Target, a bacterial dehydratase (possibly a single domain of it): MENYTIETIALDQSHDFQVKIYPAMVDAFTELSGDINPLHTSKTFAMEKGFHDRVVYGMLTASFYSTLIGVFLPGRNALLQELDTTFRKPVFIGDELTVHGRVIDINTRLSRIEVQASITNQIGQKVSKARIKAGIYAE

Starting design, a 71-residue minibinder: DDEEEFNKNYKEHQKMFQFLQKNFSKIKDEEAKKLIKEAVAKADEPEDNGEYKAYFKYFRKLVALVKKAFQ

Co-folded model of the target and the binder:
């Protein structure tokens, strides 16, 4: 777990990490969120909509932006304040995702950073993009 | 116009991307995988940036790469 401060974080600093999507993650997110929509829970329903399998929750994939901020960039002292995200392409079980973030703004007065982030699948498609604002609170 | 052509072919193009997404691990040639990923990244969504000509160029390259990889 990283521990950057507003003074040690740098403009253009970046981080990547990888996550593979397993069925158990999707099933757990159904229970956690209560989102029982058949797009995410029924392969048959998803196939009728033109997808080859049930579609992974956009919000499940967005949770990895929380990992990006709270573990890596800036890490321990982070407070995620804003997430503006667009879901661009479907994600399926078995996908191997790369989560990327880059610091594009540092506001020392507010002790806040802005991170430009994206999630890319194994074939190089950008499945989601985000702009994130996070506080850095050292105590 | 290029936007009209993109919209006309959208569903067919998305089916090819989903096929590739499902079957990518079946490609054993690592150089082929690298070239495919590069083409996919460059055939990014043109409705966001207006770059329809780049999209078509790299989509055609992608089709050729995929055909070769699955022969």
């Amino acid at each position: 777990m990283e521990n950057y401060t507003i003074e040690t974080i740098a403009l253009d600093q970046s981080h990547d990490f990888q996550v593979k999507i397993y069925p158990a993650m999707v099933d757990a997110f159904t229970e956690l969120s209560g989102d029982i929509n058949p797009l995410h829970t029924s392969k048959t329903f998803a196939m009728e909509k033109g997808f080859h399998d049930r579609v992974v929750y956009g919000m499940l994939t967005a949770s990895f932006y929380s990992t990006l901020i709270g573990v890596f960039l800036p890490g321990r002292n982070a407070l995620l304040q804003e997430l503006d995200t667009t879901f661009r392409k479907p994600v399926f079980i078995g996908d191997e995702l790369t989560v990327h973030g880059r610091v594009i703004d540092i506001n020392t007065r507010l002790s806040r950073i802005e991170v430009q982030a994206s999630i890319t699948n194994q074939i190089g498609q950008k499945v989601s993009k985000a702009r994130i604002k996070a506080g850095i609170y050292a105590e | 116009d290029d936007e009209e052509e993109f919209n006309k072919n959208y569903k067919e193009h998305q089916k090819m991307f989903q096929f590739l997404q499902k079957n990518f691990s079946k490609i054993k040639d690592e150089e082929a995988k690298k070239l495919i990923k590069e083409a996919v990244a460059k055939a990014d969504e043109p409705e966001d940036n207006g770059e329809y000509k780049a999209y078509f160029k790299y989509f055609r390259k992608l089709v050729a790469l995929v055909k070769k990889a699955f022969q």

The site on the target comprised the loop residues G50 to H52, R88 to F92 and Q122 to K126, along with the strand residues D95, N121 and K129. The binder faced it with helices 1 and 2. Everything said here about binding, structures and outcomes alike, comes from computational prediction and was not measured.

Trial 1 combined F24->N, K37->Y and V40->H, and predicted binding got far worse. In the starting design, all three binder residues lay against target I123, with F24 also reaching Q122 and V40 reaching G124 and Q125. The variant had no reliable bound structure. Polar groups at 24 and 40 probably made poor partners for an isoleucine, though the mutations were not separated.

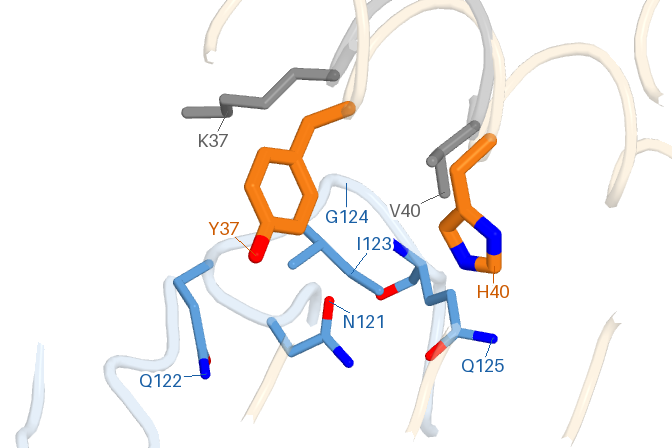
V40->H and K37->Y laid onto the parent's pose near target N121 to Q125, with old side chains gray, new ones orange and target residues blue. In every panel, a dashed line is a polar contact in that particular model; the text follows the consensus of the predictions, so the two can differ.

In trial 2, F24->Y with E45->A gave parity in predicted affinity, and the parent sequence was kept. Tyrosine covered target Q122 and I123 as phenylalanine had, and binder K37 gained contact with target G124. Alanine gave up the salt bridges from binder E45 to target R88 and K89, suggesting that they were dispensable or that their loss was offset.

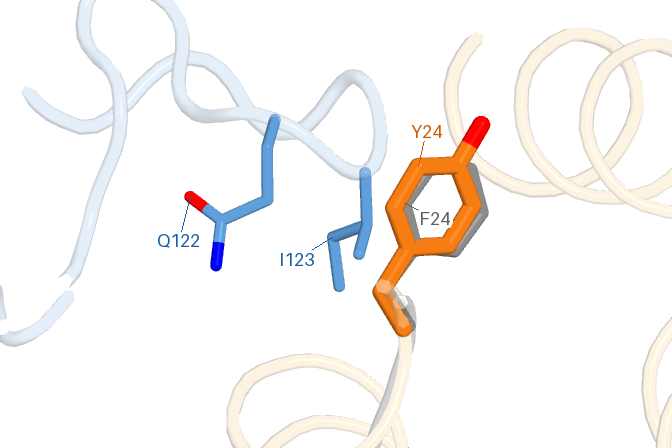
F24->Y beside target Q122 and I123.

Trial 3 made Y10->M, Q21->M and E45->A, a strongly affinity-reducing change in the prediction. Binder Q21 had rested on target F92 and hydrogen-bonded to D95 and the P90 backbone, while its own backbone bonded to Q122. No dependable complex emerged. Methionine cannot replace the amide's hydrogen bonds, and E45->A had just been tolerated, so Q21->M was the leading suspect. Binder Y10 had no regular target contact but may have supported the fold.

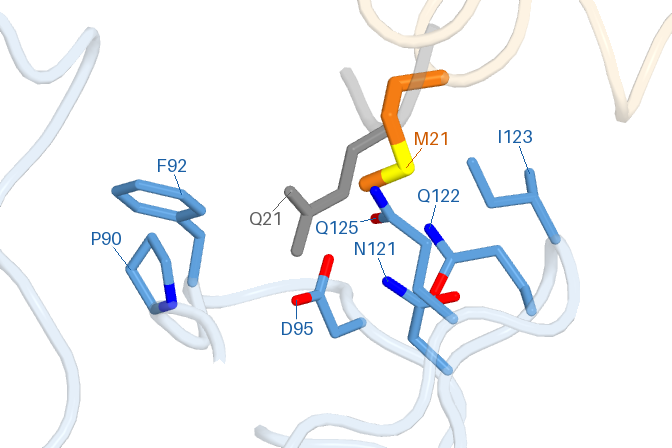
Q21->M among target P90, F92, D95, Q122 and I123.

The trial 4 sequence, containing F17->H, L20->I and K22->Y, was predicted to bind more loosely. Binder F17 had lain against target Q125, whereas the smaller, more polar histidine only grazed Q125 and I123. Binder I20 and Y22 kept their predecessors' contacts with target I123 and H52, respectively. The weakened packing at 17 offered the most visible explanation.

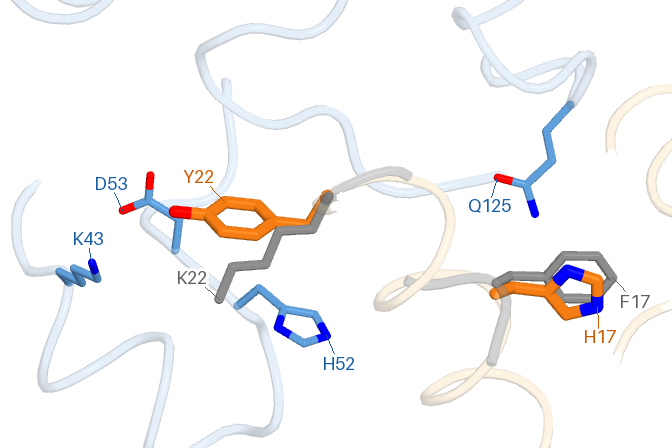
F17->H and K22->Y with target Q125 and H52.

With F17->M and Q18->N in trial 5, modelled binding fell sharply. Binder Q18 had stretched across target F51, H52 and F92, next to the contact between binder F17 and target Q125. The variant could not be placed on the target with confidence. Asparagine may have been too short to span those rings, and methionine lacked the flat face of phenylalanine; either could have mattered.

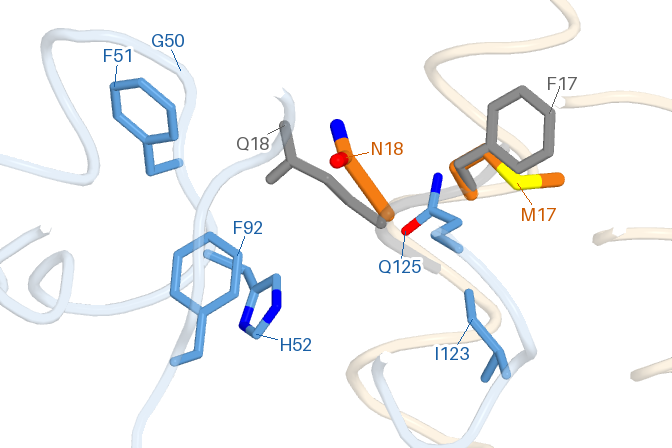
Q18->N and F17->M near target F51, H52, F92 and Q125.

Trial 6, I36->M with K37->E, brought a large loss of predicted affinity. Binder I36 had only brushed target I123, while K37 had leaned on it, presumably through its hydrocarbon stem. The binding mode became uncertain. Glutamate shortened that stem and reversed the charge, and methionine may have altered how the binder's helices fitted together.

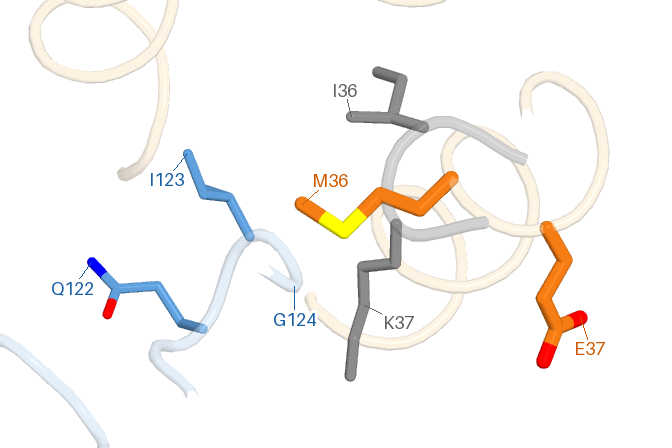
I36->M and K37->E laid onto the parent's pose beside target Q122, I123 and G124.

In trial 7, F24->Y, E45->A and D48->E were together affinity-neutral in the model. Binder Y24 again covered target Q122 and I123, and A45 scarcely reached R88. The longer E48 kept the salt bridge that D48 had made to target R88 and added one to K129, while binder D44 also paired with R88. The extra charge pairs brought no evident benefit, and the starting design remained the parent.

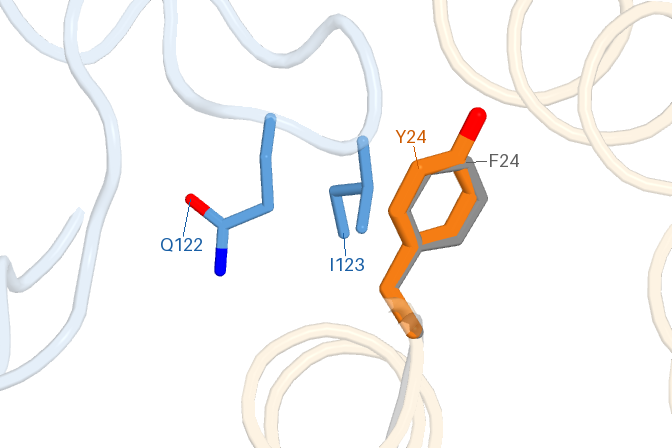
F24->Y against target Q122 and I123.

The trial 8 sequence, carrying A41->S and E45->Q, was predicted to bind more tightly and became the parent. Binder S41 grazed target G124, much as alanine had. Q45 stayed against target R88 but exchanged the glutamate's salt bridges for a hydrogen bond to the K126 backbone, and binder D48 gained a salt bridge to target K129. A neutral amide, able to donate as well as accept hydrogen bonds, may have suited this spot, although neither mutation was tested alone.

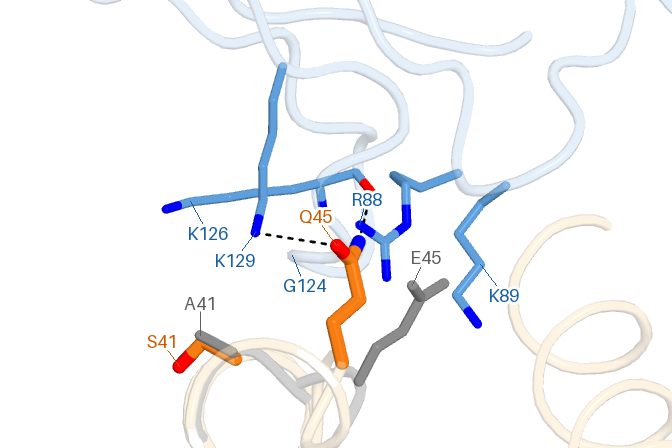
E45->Q and A41->S with target R88, K89, G124, K126 and K129.

When it came to L20->I, F24->Y, E47->Q and D48->S in trial 9, predicted binding got much worse. Binder I20 and Y24 preserved the packing around target I123, and K37 reached G124. However, binder E47 had paired with target R88, and D48 with R88 and K129, and neither replacement held a contact. Binder Q45 also let go of target R88, and both it and D44 lost their bonds to the K126 backbone. This broad release of helix 2 plausibly explained the drop, though L20->I may have contributed.

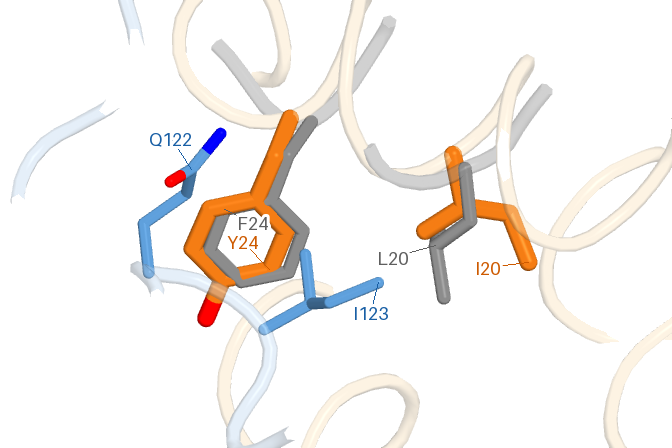
F24->Y and L20->I beside target Q122 and I123.

Trial 10 made Q14->M, Q45->S and D48->L, which left predicted affinity about level and the parent unchanged. Binder Q14 had only skimmed target K89 and Q125, and methionine found no lasting partner. S45 hydrogen-bonded to target R88, but the bonds from binder positions 44 and 45 to the K126 backbone disappeared. L48 lay along target R88 in place of the aspartate's salt bridges, suggesting that nonpolar contact with the arginine could stand in for charge pairing.

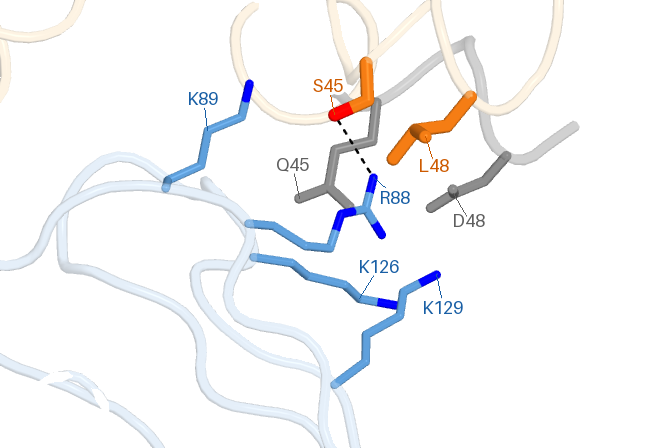
Q45->S and D48->L near target R88, K89, K126 and K129.

Trial 11 joined F24->Y, E31->K, E38->A and D48->L, an affinity-enhancing change by prediction, and all four were carried forward. Binder Y24 kept target Q122 and I123, L48 rested on R88, and positions 31 and 38 stayed clear of the target. Binder K37 now touched target G124, S41 hydrogen-bonded to its backbone, and D44 formed a salt bridge with R88. Binder Q45 lost its contacts with target R88 and K126, so these were evidently not essential. Helix 2 seemed to have settled differently, but no single mutation could be credited.

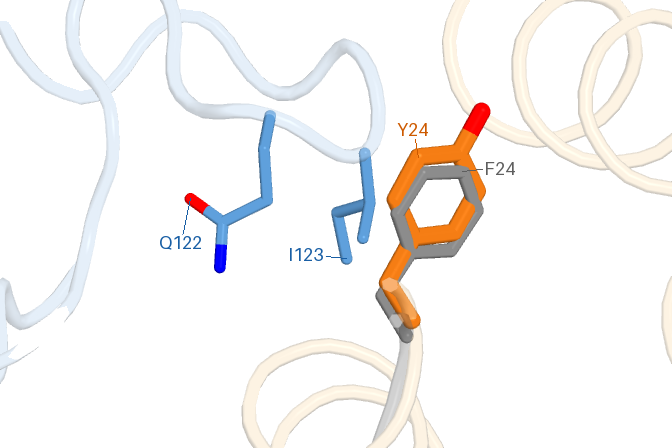
F24->Y next to target Q122 and I123.

The trial 12 sequence, with L20->Y and K22->R, was predicted to bind far more loosely. Binder L20 had sat against target I123 and K22 against H52, and the variant yielded no trustworthy pose. A large aromatic ring may have crowded the space that leucine filled, though the arginine could also have been responsible.

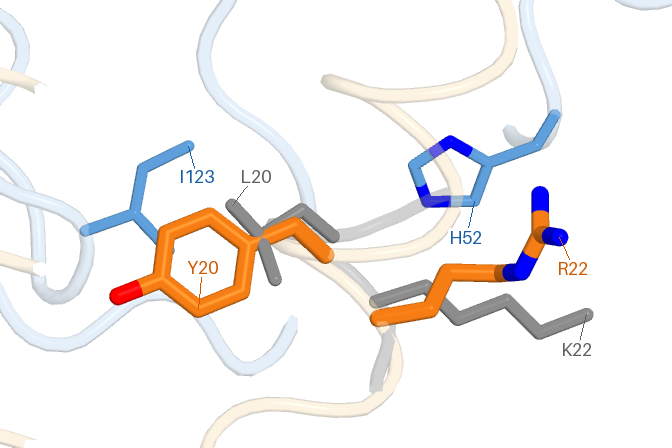
L20->Y and K22->R with target I123 and H52.

For L20->Y with K37->Y in trial 13, computed binding again dropped steeply. Both binder positions had touched target I123, with K37 also meeting G124, and the complex could no longer be modelled reliably. Placing two bulky rings around the same loop probably left it too little room.

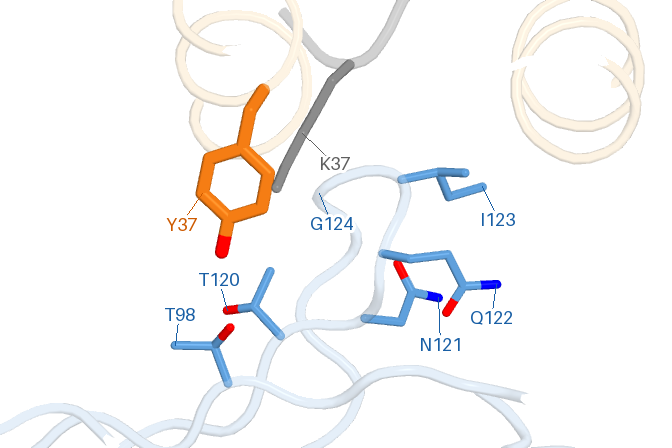
K37->Y beside target T120 to G124.

Trial 14, K22->R with K37->I, gave a large predicted affinity loss, although a bound pose survived. Binder R22 stayed on target H52, but neighbouring Q18 lost its packing and backbone hydrogen bond there. Binder I37 held target I123 without reaching G124. Binder D44 lost its salt bridge to target R88, while Q45 moved against R88 and K89. Both substitutions kept a contact, yet the surrounding changes suggested a poorer fit along both helices.

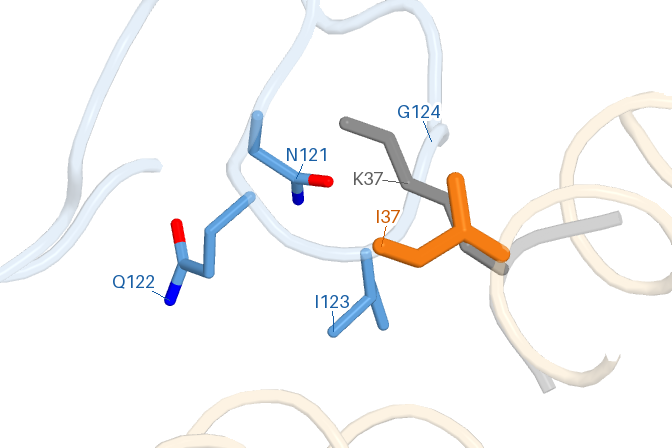
K37->I near target N121 to G124.

In trial 15, L20->F and V40->I were strongly affinity-reducing in the model. Binder L20 had met target I123, and V40 had fitted against I123, G124 and Q125. No credible pose remained. Both replacements were hydrophobic but larger, which suggested that size and shape mattered around this loop as well as nonpolar character.

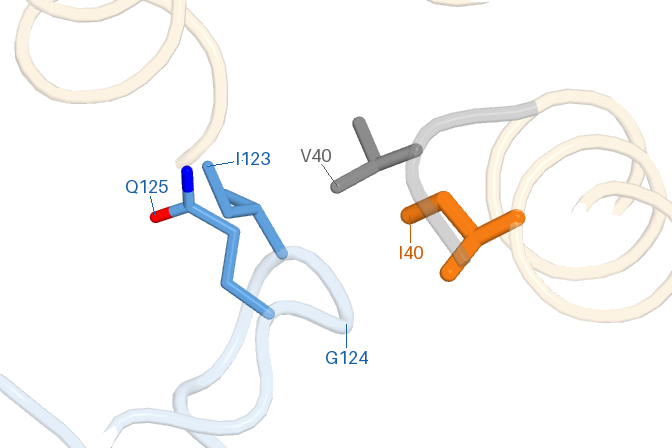
V40->I laid onto the parent's pose beside target I123, G124 and Q125.

The trial 16 sequence, containing K11->G, D29->N and A32->D, bound more tightly in the prediction and became the parent. The positions lay in the binder's helix 1, the following loop and the start of helix 2, and none had a steady target contact before or after. The contacts did not explain the gain. An aspartate near the beginning of a helix can stabilize it, but that remained a conjecture.

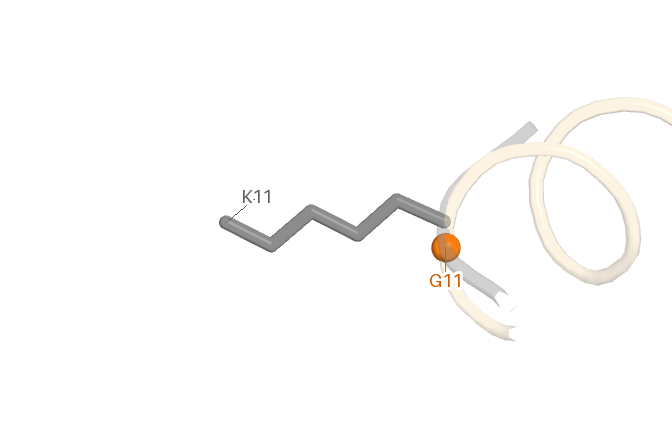
K11->G, with no target residue close enough to be drawn.

With Q14->M and E51->D in trial 17, predicted binding got worse. In this parent, binder Q14 hydrogen-bonded to target K89, and methionine replaced that bond with nonpolar contact to P90. Binder Q18 gained a bond to the target G50 backbone, while binder loop position 51 stayed off the interface. Losing the K89 bond was a plausible cause, consistent with trial 10, where Q14 had little contact to lose.

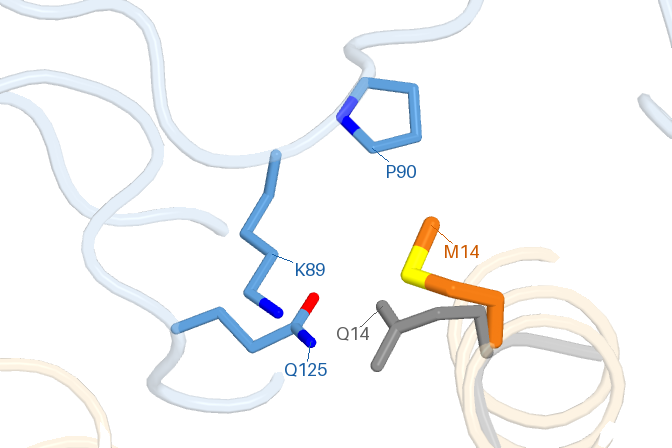
Q14->M among target K89, P90 and Q125.

Trial 18, combining Q14->M, E30->P and F56->A, produced a large loss in predicted affinity. Binder M14 again traded target K89 for P90, and Q18 again bonded to the target G50 backbone. Neither binder position 30 nor 56 engaged the target. The steeper fall than in trial 17 therefore pointed to the binder's own structure, perhaps a cavity left by removing the ring from helix 3, or the proline at the start of helix 2.

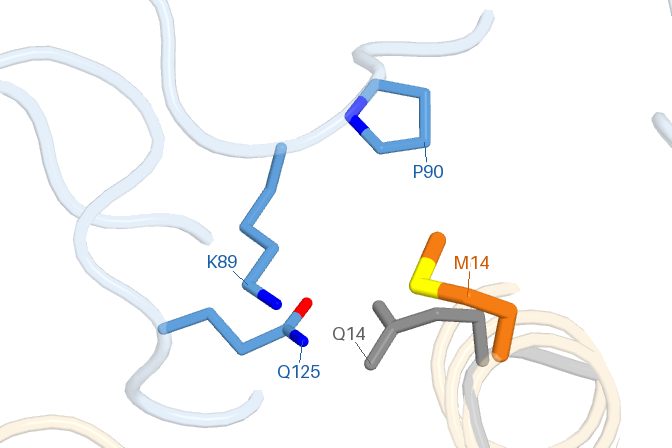
Q14->M with target K89, P90 and Q125.

In trial 19, H13->F with K57->I was a markedly affinity-reducing change by prediction. These positions, in binder helices 1 and 3, had no lasting target contact in either form. Even so, binder Q14 lost its bond to target K89 and D44 came off Q125, while Q18 gained the bond to the target G50 backbone. The new hydrophobic side chains may have shifted the helices that presented the interface.

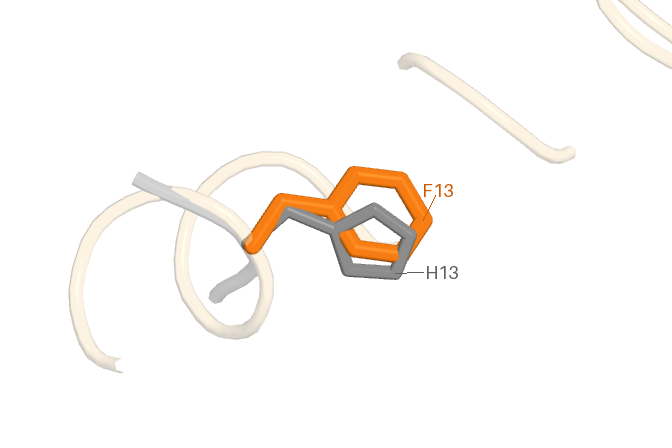
H13->F, with no target residue near enough to be drawn.

The best design overall came from trial 16. It carried K11->G, F24->Y, D29->N, E31->K, A32->D, E38->A, A41->S, E45->Q and D48->L, and was predicted to bind far better than the starting design, with a confidently modelled interface.

Final sequence: DDEEEFNKNYGEHQKMFQFLQKNYSKIKNEKDKKLIKAAVSKADQPELNGEYKAYFKYFRKLVALVKKAFQ

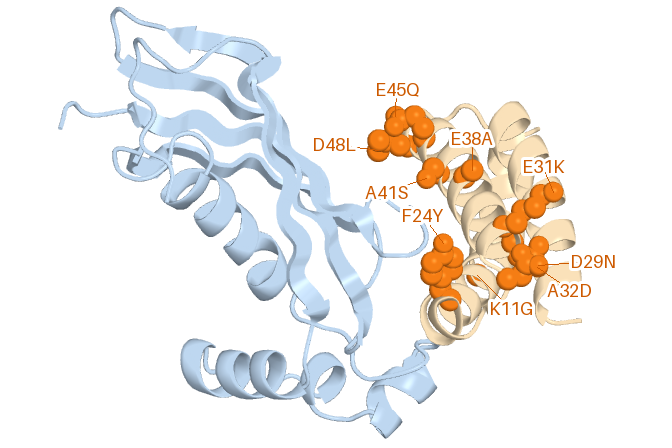
The whole final complex, with the target pale blue, the binder pale orange and side chains that differ from the start as orange spheres.

The predictions favored a close fit around the target loop from Q122 to Q125, above all I123. The binder supplied it with phenylalanine at 17, leucine at 20, phenylalanine or tyrosine at 24, lysine at 37 and a compact valine at 40, with S41 hydrogen-bonding to the target G124 backbone. Along helix 1, they favored glutamines: binder Q21 for target D95, F92 and the P90 backbone, Q18 for target F51, H52 and F92, and Q14 for target K89. Lysine remained the preferred residue at binder position 22, against target H52.

The basic patch of target R88, K89 and K129 allowed more variety. The best design met it with acids at binder positions 44 and 47 and a leucine at 48, and did not need an acid at 45.

The predictions disfavored variants with larger or reshaped side chains at binder positions 20, 37 and 40, with F17, Q18, Q21 or K22 replaced, or with short or neutral polar residues substituted at 47 and 48 together. Variants altering H13, F56 or K57, away from the interface, also fared poorly. Because every trial changed several residues, these preferences are firmer for the combinations than for any one position.